The site on this target, a VWFA domain-containing protein, is a largely oily patch formed by helices and strands, with polar and charged groups around its rim. A binder has to cover the nonpolar surface while leaving those groups with partners or access to water. Here a 63-residue minibinder is mutated step by step, and each variant is compared with the current lead, the best design up to that point. All structures and binding effects are computed, so however reasonable they look, none has been measured.

Target sequence: MDLVFVIDGSKSLGPANFDLAKQFVNSIVYSLDVSGTGTHMGLLQYSSKVRTEFILGQYTSGRDINRAVSRMQYMGRGSMTGAALRHMFEYSFSAKEGARPDMPRVSIVFTDGGSQDDVSKWATKAKDAGITIYALGVGKAIEEELREIASKPDDKHLYYA

Starting binder sequence: DADKLQNRIIAKILYRLQKQGNGKPQFKSEEVRKLFKKRLKEFIKETKDKEEKEEYKEFLKLL

This is the structural model for those sequences.
């Protein structure tokens, strides 16, 4: 599986919920077979901008991913969730960014749902292209936006921490 | 209990991720598998919601 984390680093999310998002990533990393032939992971942080923290397959061990996650610097600015979803769809799952052509494509989005831009367009395009999106609401999550991001059905792809 | 909620969410996500592969669980190690077996048994005991309990039971059968 190719798995891309999309982590909300906005001011409204706050540093405590950003740390909670890191904890969720570390737990998933700990549990899965992160290897050259197993699960590859990539991670985006977004705020006013989209930052690729690491690309798919850049790290082939859970330990190296845990170190990369611990080094992440909270951005603490705007919330351009639509731009992050566009980057994930158009760029993160490209061969240039380490994607494998025969692997299931999965994204896990951690957000409070306070996007400043349109999320529906890019969420729909990604899902229509066969990307499975899990949405994890943190803090005072805005449920309507999270439902637009997640794959259907909601009971399988949408969670609130 | 926030830690229990977090572990339940992780178990549900991992259950879905395991099903998206070739239908076989892809855990890091046997130690991780045993950890999830223990957690799922605890969650089954503690959970009152019927649908949630059945999901934990289904995940446990895969392990």
């Amino acid at each position: 599986m190719d798995l891309v984390f999309v982590i909300d680093g906005s001011k409204s999310l706050g540093p405590a919920n950003f740390d909670l998002a890191k904890q969720f990533v570390n737990s998933i990393v700990y549990s899965l077979d992160v290897s050259g032939t197993g699960t590859h992971m990539g991670l985006l942080q977004y705020s006013s901008k989209v930052r690729t923290e690491f690309i798919l397959g850049q790290y082939t061990s859970g330990r190296d991913i845990n170190r990369a996650v611990s080094r992440m610097q909270y951005m603490g600015r705007g919330s351009m969730t639509g731009a992050a979803l566009r980057h994930m769809f158009e760029y993160s799952f490209s061969a240039k960014e380490g994607a494998r052509p025969d692997m299931p494509r999965v994204s896990i989005v951690f957000t409070d749902g306070g996007s400043q831009d349109d999320v529906s367009k890019w969420a729909t395009k990604a899902k229509d292209a066969g990307i499975t999106i899990y949405a994890l609401g943190v803090g005072k999550a805005i449920e309507e936006e999270l439902r637009e991001i997640a794959s259907k059905p909601d009971d399988k792809h949408l969670y609130y921490a | 209990d926030a830690d229990k909620l977090q572990n339940r969410i992780i178990a549900k996500i991992l259950y879905r991720l395991q099903k998206q592969g070739n239908g076989k669980p892809q855990f890091k190690s046997e130690e991780v598998r045993k950890l999830f077996k223990k957690r799922l048994k605890e969650f089954i005991k503690e959970t009152k919601d019927k649908e949630e309990k059945e999901e934990y039971k289904e995940f446990l059968k895969l392990l």

Is I to F at position 10, where the binder's first helix rests on target F24 and S27, likely to hurt the interaction? No, predicted binding stays about the same, and the starting design remains the lead. The ring keeps both partners and reaches target I28, but neighboring contacts are gained and lost, perhaps cancelling any benefit.

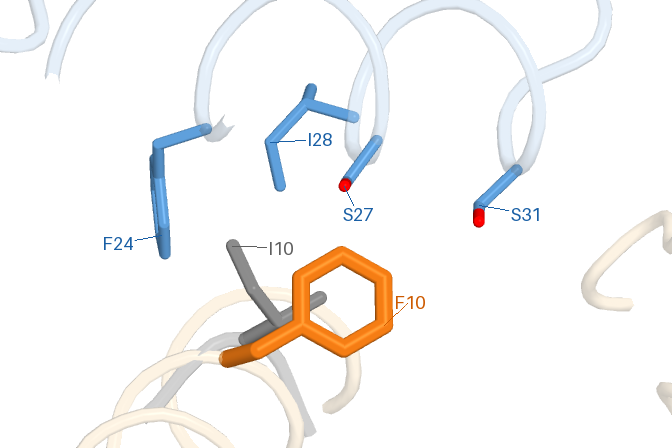
I to F at position 10 beside target F24, S27 and I28, with the old side chain gray, the new one orange and target residues blue. The close-ups each come from a single predicted structure, whose polar contacts are dashed; the text follows the consensus of the predictions, so the two can differ.

Does L to P at position 14, which packs against target S31 and L32, sacrifice predicted binding strength? Yes, a great deal, and the mutation is dropped. The binder can no longer be placed with confidence. Proline lacks the backbone NH that a helix needs, so it probably distorts the main binding helix.

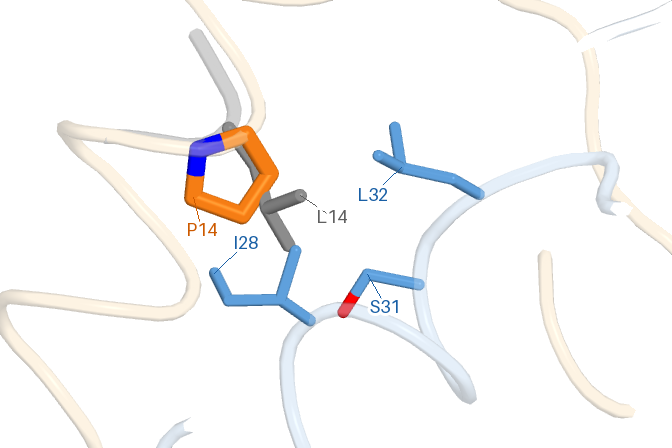
L to P at position 14, with target I28, S31 and L32.

Would L to M at position 17, a first-helix residue lying against target M1, V106 and Y134, change how the binder holds on? No, modelled binding is essentially unchanged, and leucine stays. Methionine keeps target M1 and trades the other partners for L3 and I108, apparently one nonpolar fit for another just as good.

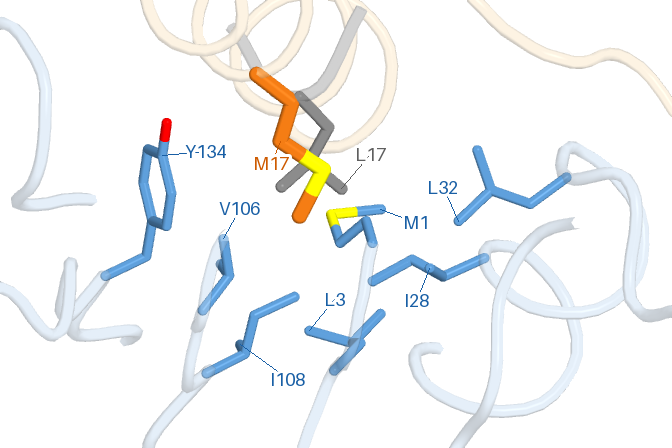
L to M at position 17, among target M1, L3, V106, I108 and Y134.

Are Q to V at position 6 and Q to M at position 20 likely to do harm together? Binder Q6, in the first helix, lies on target L20 and F24, while Q20, in the following loop, hydrogen-bonds to target T132 and Y134. Yes, predicted binding weakens, and neither mutation is kept. Valine only grazes target L20, and methionine rests on V106 and T132 without the hydrogen bonds. Either loss could be responsible.

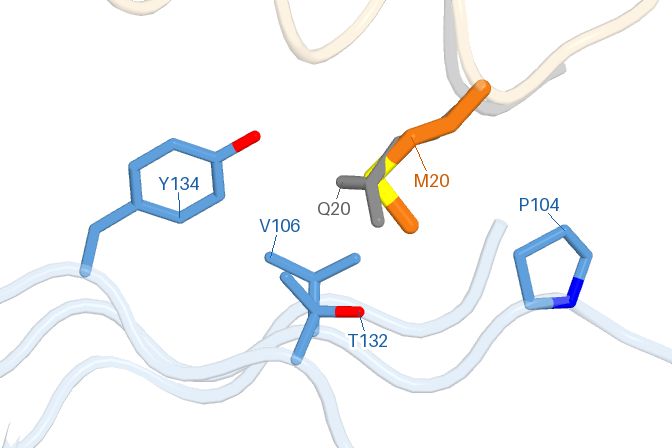
Q to M at position 20, near target V106, T132 and Y134.

Do Q to L at position 6 and Q to E at position 20, replacing those same glutamines, cost any strength? Yes, computed binding is weaker, so the lead stands. Leucine touches target L20 but not F24. Glutamate packs on target V106 and keeps the hydrogen bond to Y134, but not to T132. A charge beside nonpolar surface may be costly, though the two mutations cannot be judged separately.

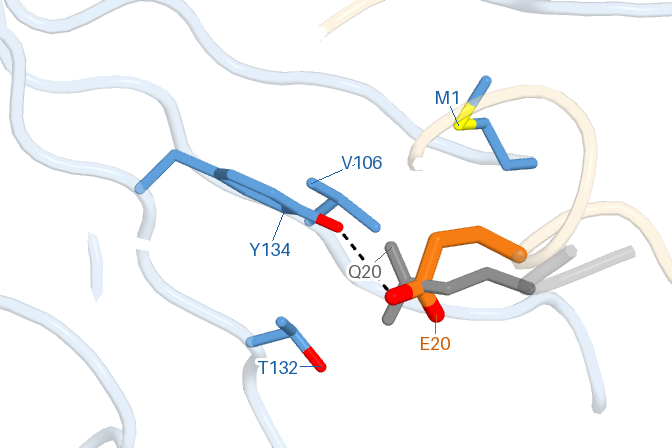
Q to E at position 20, near target V106, T132 and Y134.

Would E to L at position 51, where the binder's third helix brings a negative charge close to target D155, make a difference? Yes, binding is predicted to be far weaker, and the variant is set aside. No reliable arrangement of the complex emerges. Removing a repulsion ought to help, so the contacts do not explain this; leucine may simply be a poor fit for polar surroundings.

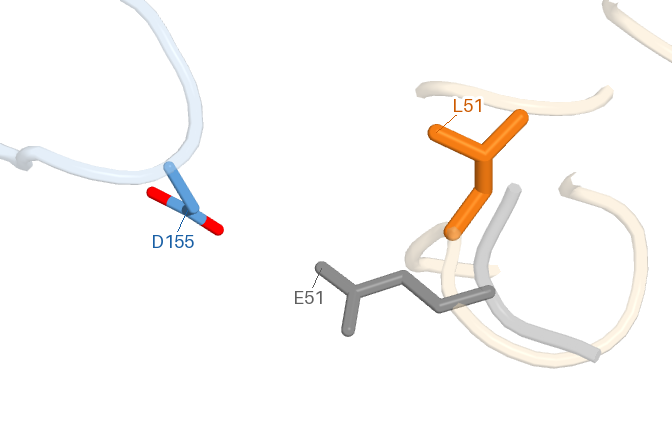
E to L at position 51, with target D155.

Could I to Q at position 10 and I to Y at position 13 hurt the interaction? Binder I10 covers target F24 and S27, and I13, a helical turn away, meets target Y159. Yes, the predicted loss is large, and both isoleucines stay. The binder's placement becomes uncertain. Glutamine brings a polar group to an oily surface and tyrosine adds bulk, and either might disrupt the packing.

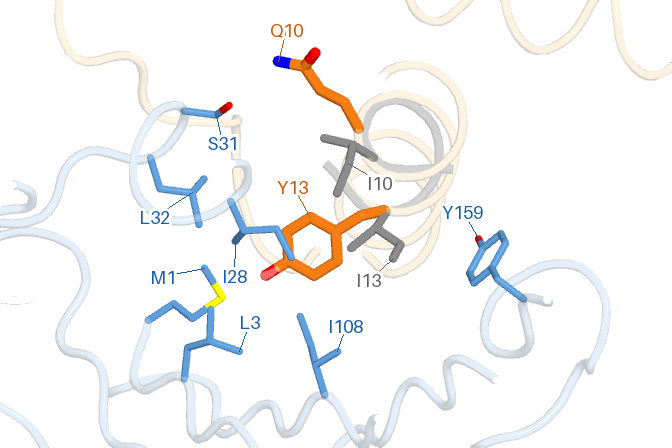
I to Y at position 13 and I to Q at position 10, laid onto the earlier design's pose near target I28, L32, I108 and Y159.

Does R to K at position 16, where the first helix leans on target Y134 and K156, give up strength? Yes, modelled binding falls sharply, and arginine is retained. The variant has no dependable bound position. Since both side chains are positive, arginine's longer reach and flat guanidinium group, which suits an aromatic neighbor, probably matter more than charge.

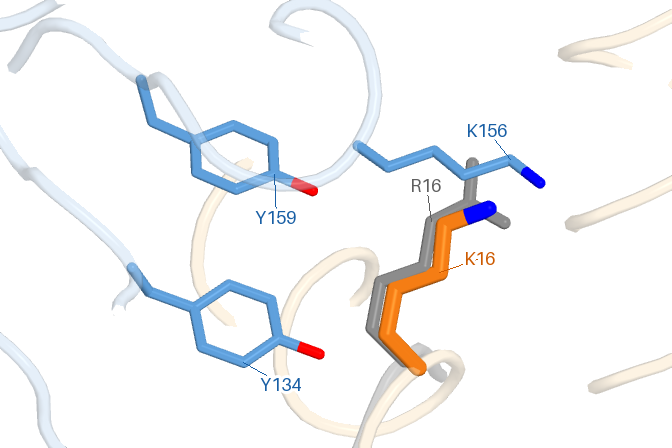
R to K at position 16, with target Y134, K156 and Y159.

Would F to I at position 36, a second-helix residue touching target S31, alter binding? Yes, it is predicted to be stronger, and this variant becomes the current lead. Isoleucine makes no consistent contact with the target, so no new interaction explains the gain. The smaller side chain may let the binder's helices settle more comfortably.

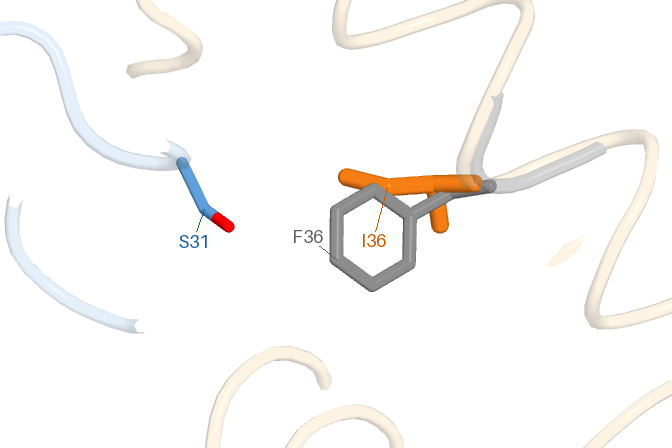
F to I at position 36, with target S31.

Is Q to A at position 26, a loop residue whose backbone hydrogen-bonds to that of target D33, likely to hurt? No, the prediction is that it helps, and it joins I36 in the lead. The backbone bond survives, and binder P25 now packs against target M1 and L32, although binder Q20 loses hold of T132. Trimming the side chain plausibly lets the loop lie closer.

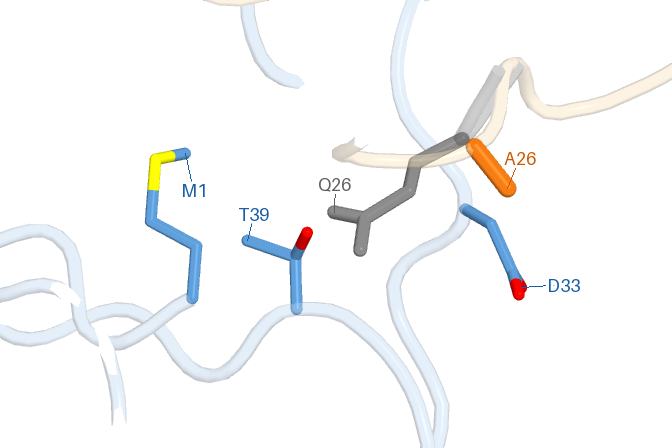
Q to A at position 26, near target M1, D33 and T39.

Do Q to R at position 6 and L to F at position 17 sacrifice strength? In the current lead, Q6 touches target F24, and L17 touches target M1, V106 and Y134. No, predicted strength improves greatly, and both are carried forward. Arginine keeps target F24 while packing against and hydrogen-bonding to Q23. Phenylalanine keeps leucine's partners and adds target L32. In the loop, binder Q20 gains contact with target K156, and binder N22 with V106 and Y134. A polar anchor and fuller nonpolar packing could both contribute, but neither mutation is tested alone.

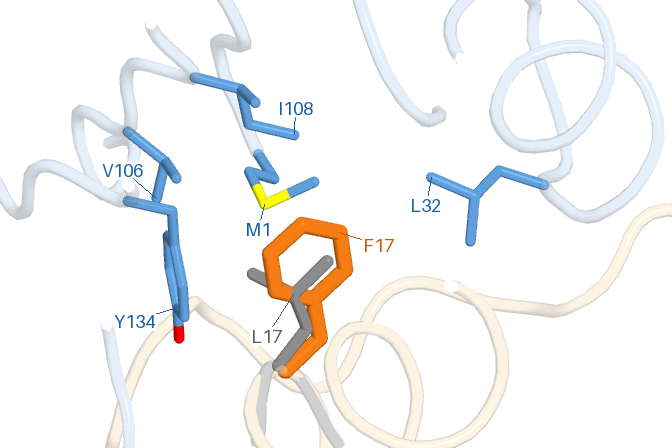
L to F at position 17, among target M1, L32, V106, I108 and Y134.

Would R to I at position 6, replacing the side chain that engages target Q23 and F24, change matters? Yes, computed binding is far weaker, and R6 stays. The model cannot settle on a convincing complex. Isoleucine is shorter and cannot make the side-chain hydrogen bond, suggesting that this spot needs reach and polarity. That also fits the earlier variants with valine and leucine here.

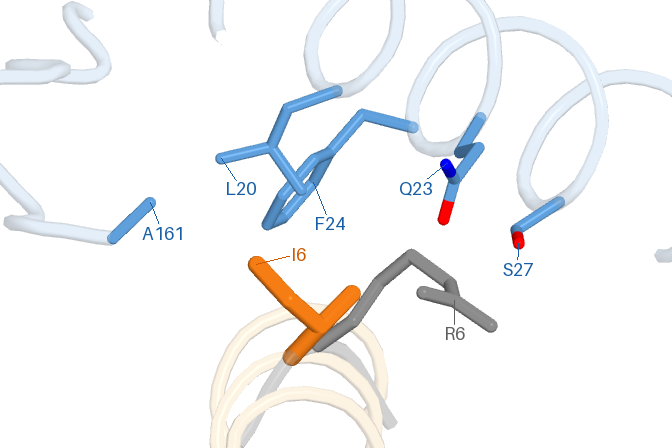
R to I at position 6, laid onto the earlier design's pose near target L20, Q23 and F24.

Might V to Y at position 32, where the second helix meets target Y30 and S31, damage the interaction? Yes, heavily, according to the prediction, so the lead is unchanged. Tyrosine keeps both partners and even hydrogen-bonds to target S31, while binder Q20 slips off target K156. The local contacts do not account for the loss, but the large ring may shift the binder's seating.

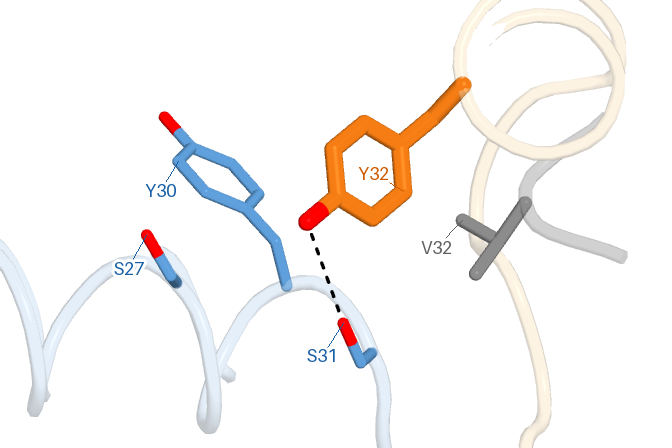
V to Y at position 32, beside target S27, Y30 and S31.

Does F to R at position 27, a loop residue that only brushes target S31, L32 and D33, cost strength? Yes, the expected loss is large, and the mutation is rejected. Arginine finds no lasting partner on the target, and binder Q20 and N22 lose their hydrogen bonds to target H157 and Y134, respectively. The phenylalanine may support the loop's shape from within the binder.

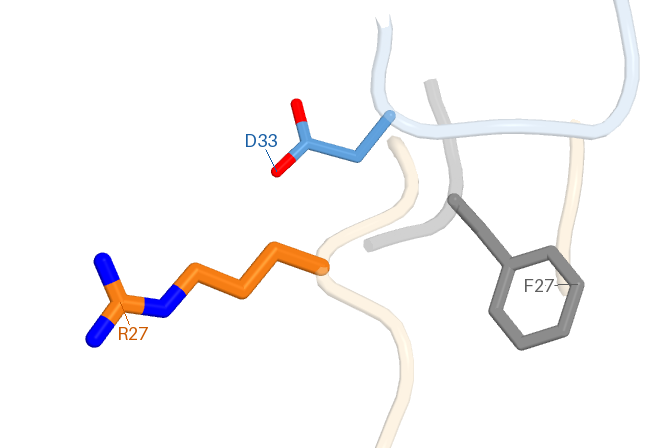
F to R at position 27 near target D33, with the old binder laid onto the new pose.

Would K to W at position 12 and K to W at position 28 leave binding any different? Binder K12, in the first helix, lies along target Y159, and K28, in the loop, shares a backbone hydrogen bond with target S31. Yes, predicted binding is much weaker, and both lysines remain. No trustworthy placement is found. Bulky rings may crowd the interface, or the lost charges may matter, and either position could be the cause.

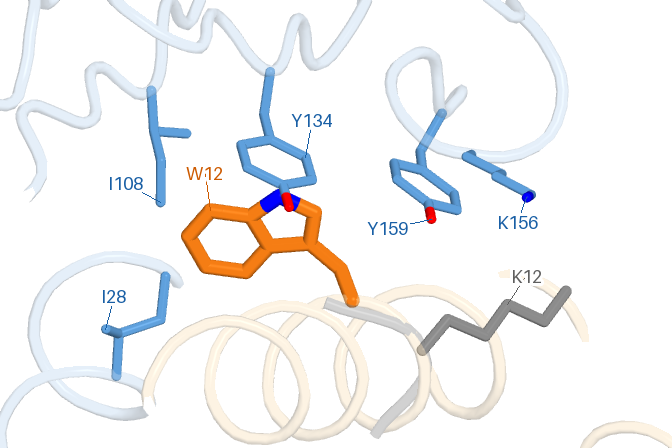
K to W at position 12, laid onto the earlier design's pose near target Y134, K156 and Y159.

Is E to Q at position 51, the glutamate near target D155, likely to hurt? No, the modelled interaction is about the same, and the lead keeps E51. Glutamine removes the like-charge pairing and forms no regular target contact. The repulsion therefore seems minor, and the earlier leucine result may reflect a need for polarity.

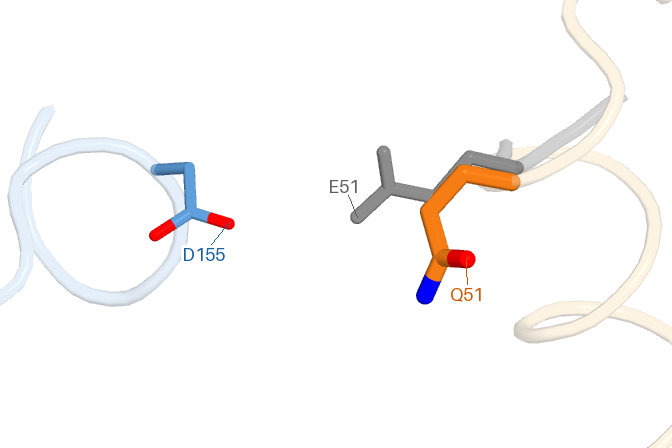
E to Q at position 51, with target D155.

Does N to G at position 22, a loop residue that packs on target V106 and hydrogen-bonds to Y134, sacrifice strength? No, predicted strength is roughly preserved, and with no gain the lead stands. Glycine just skims target D102 and P104, binder Q20 lets go of target K156 and H157, and binder I9 leaves target L136. These contacts appear dispensable, unless glycine's flexibility compensates.

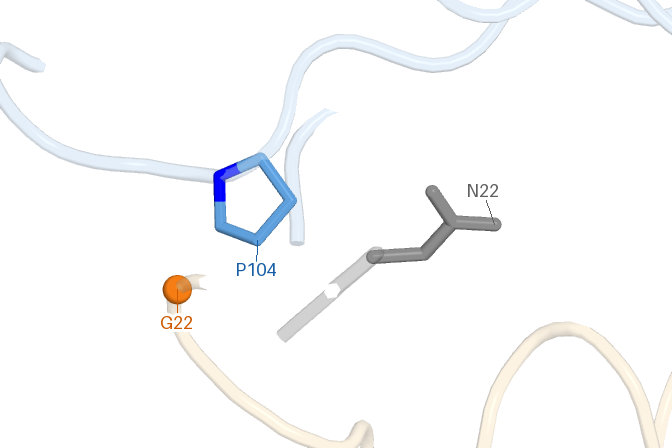
N to G at position 22 near target P104, with the old binder laid onto the new pose.

Would V to L at position 32, against target Y30 and S31, make the binder behave differently? Yes, it is predicted to bind far more weakly, and valine stays. Leucine keeps both partners. The contacts lost elsewhere also vanish harmlessly with glycine at position 22, so they explain little. With tyrosine also faring badly here, the likeliest reading is that space is tight.

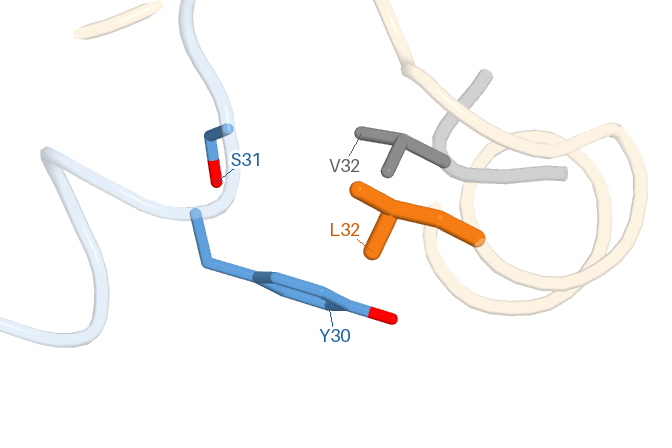
V to L at position 32, beside target Y30 and S31.

The best design overall combines Q to R at position 6, L to F at position 17, Q to A at position 26 and F to I at position 36. Its interface is modelled with confidence, and it is predicted to bind far better than the starting design.

Final binder sequence: DADKLRNRIIAKILYRFQKQGNGKPAFKSEEVRKLIKKRLKEFIKETKDKEEKEEYKEFLKLL

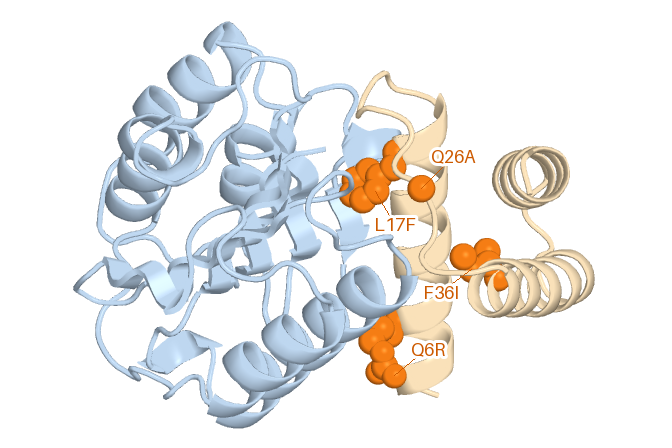
The whole final complex, with the target pale blue, the binder pale orange and side chains that differ from the start as orange spheres.

What does this target want from a binder? The predictions favor an unbroken first helix with nonpolar side chains at positions 9, 10, 13, 14 and 17, covering target F24, L32, V106, Y134 and Y159. They favor arginine at position 6 to reach target Q23, in combination with phenylalanine at 17, and arginine at 16 against target Y134. In the loop, alanine at 26 and phenylalanine at 27 are preferred, with the backbone at 26 and 28 pairing with target D33 and S31. The second helix does best with compact valine at 32 and isoleucine at 36, and position 51 tolerates glutamate or glutamine.

The predictions argue against proline in the binding helix, short oily residues at 6, lysine at 16, arginine at 27, extra bulk at 32 and leucine at 51. Paired mutations also counsel caution about replacing Q20, putting a polar residue at 10, or adding large rings at 12, 13 or 28.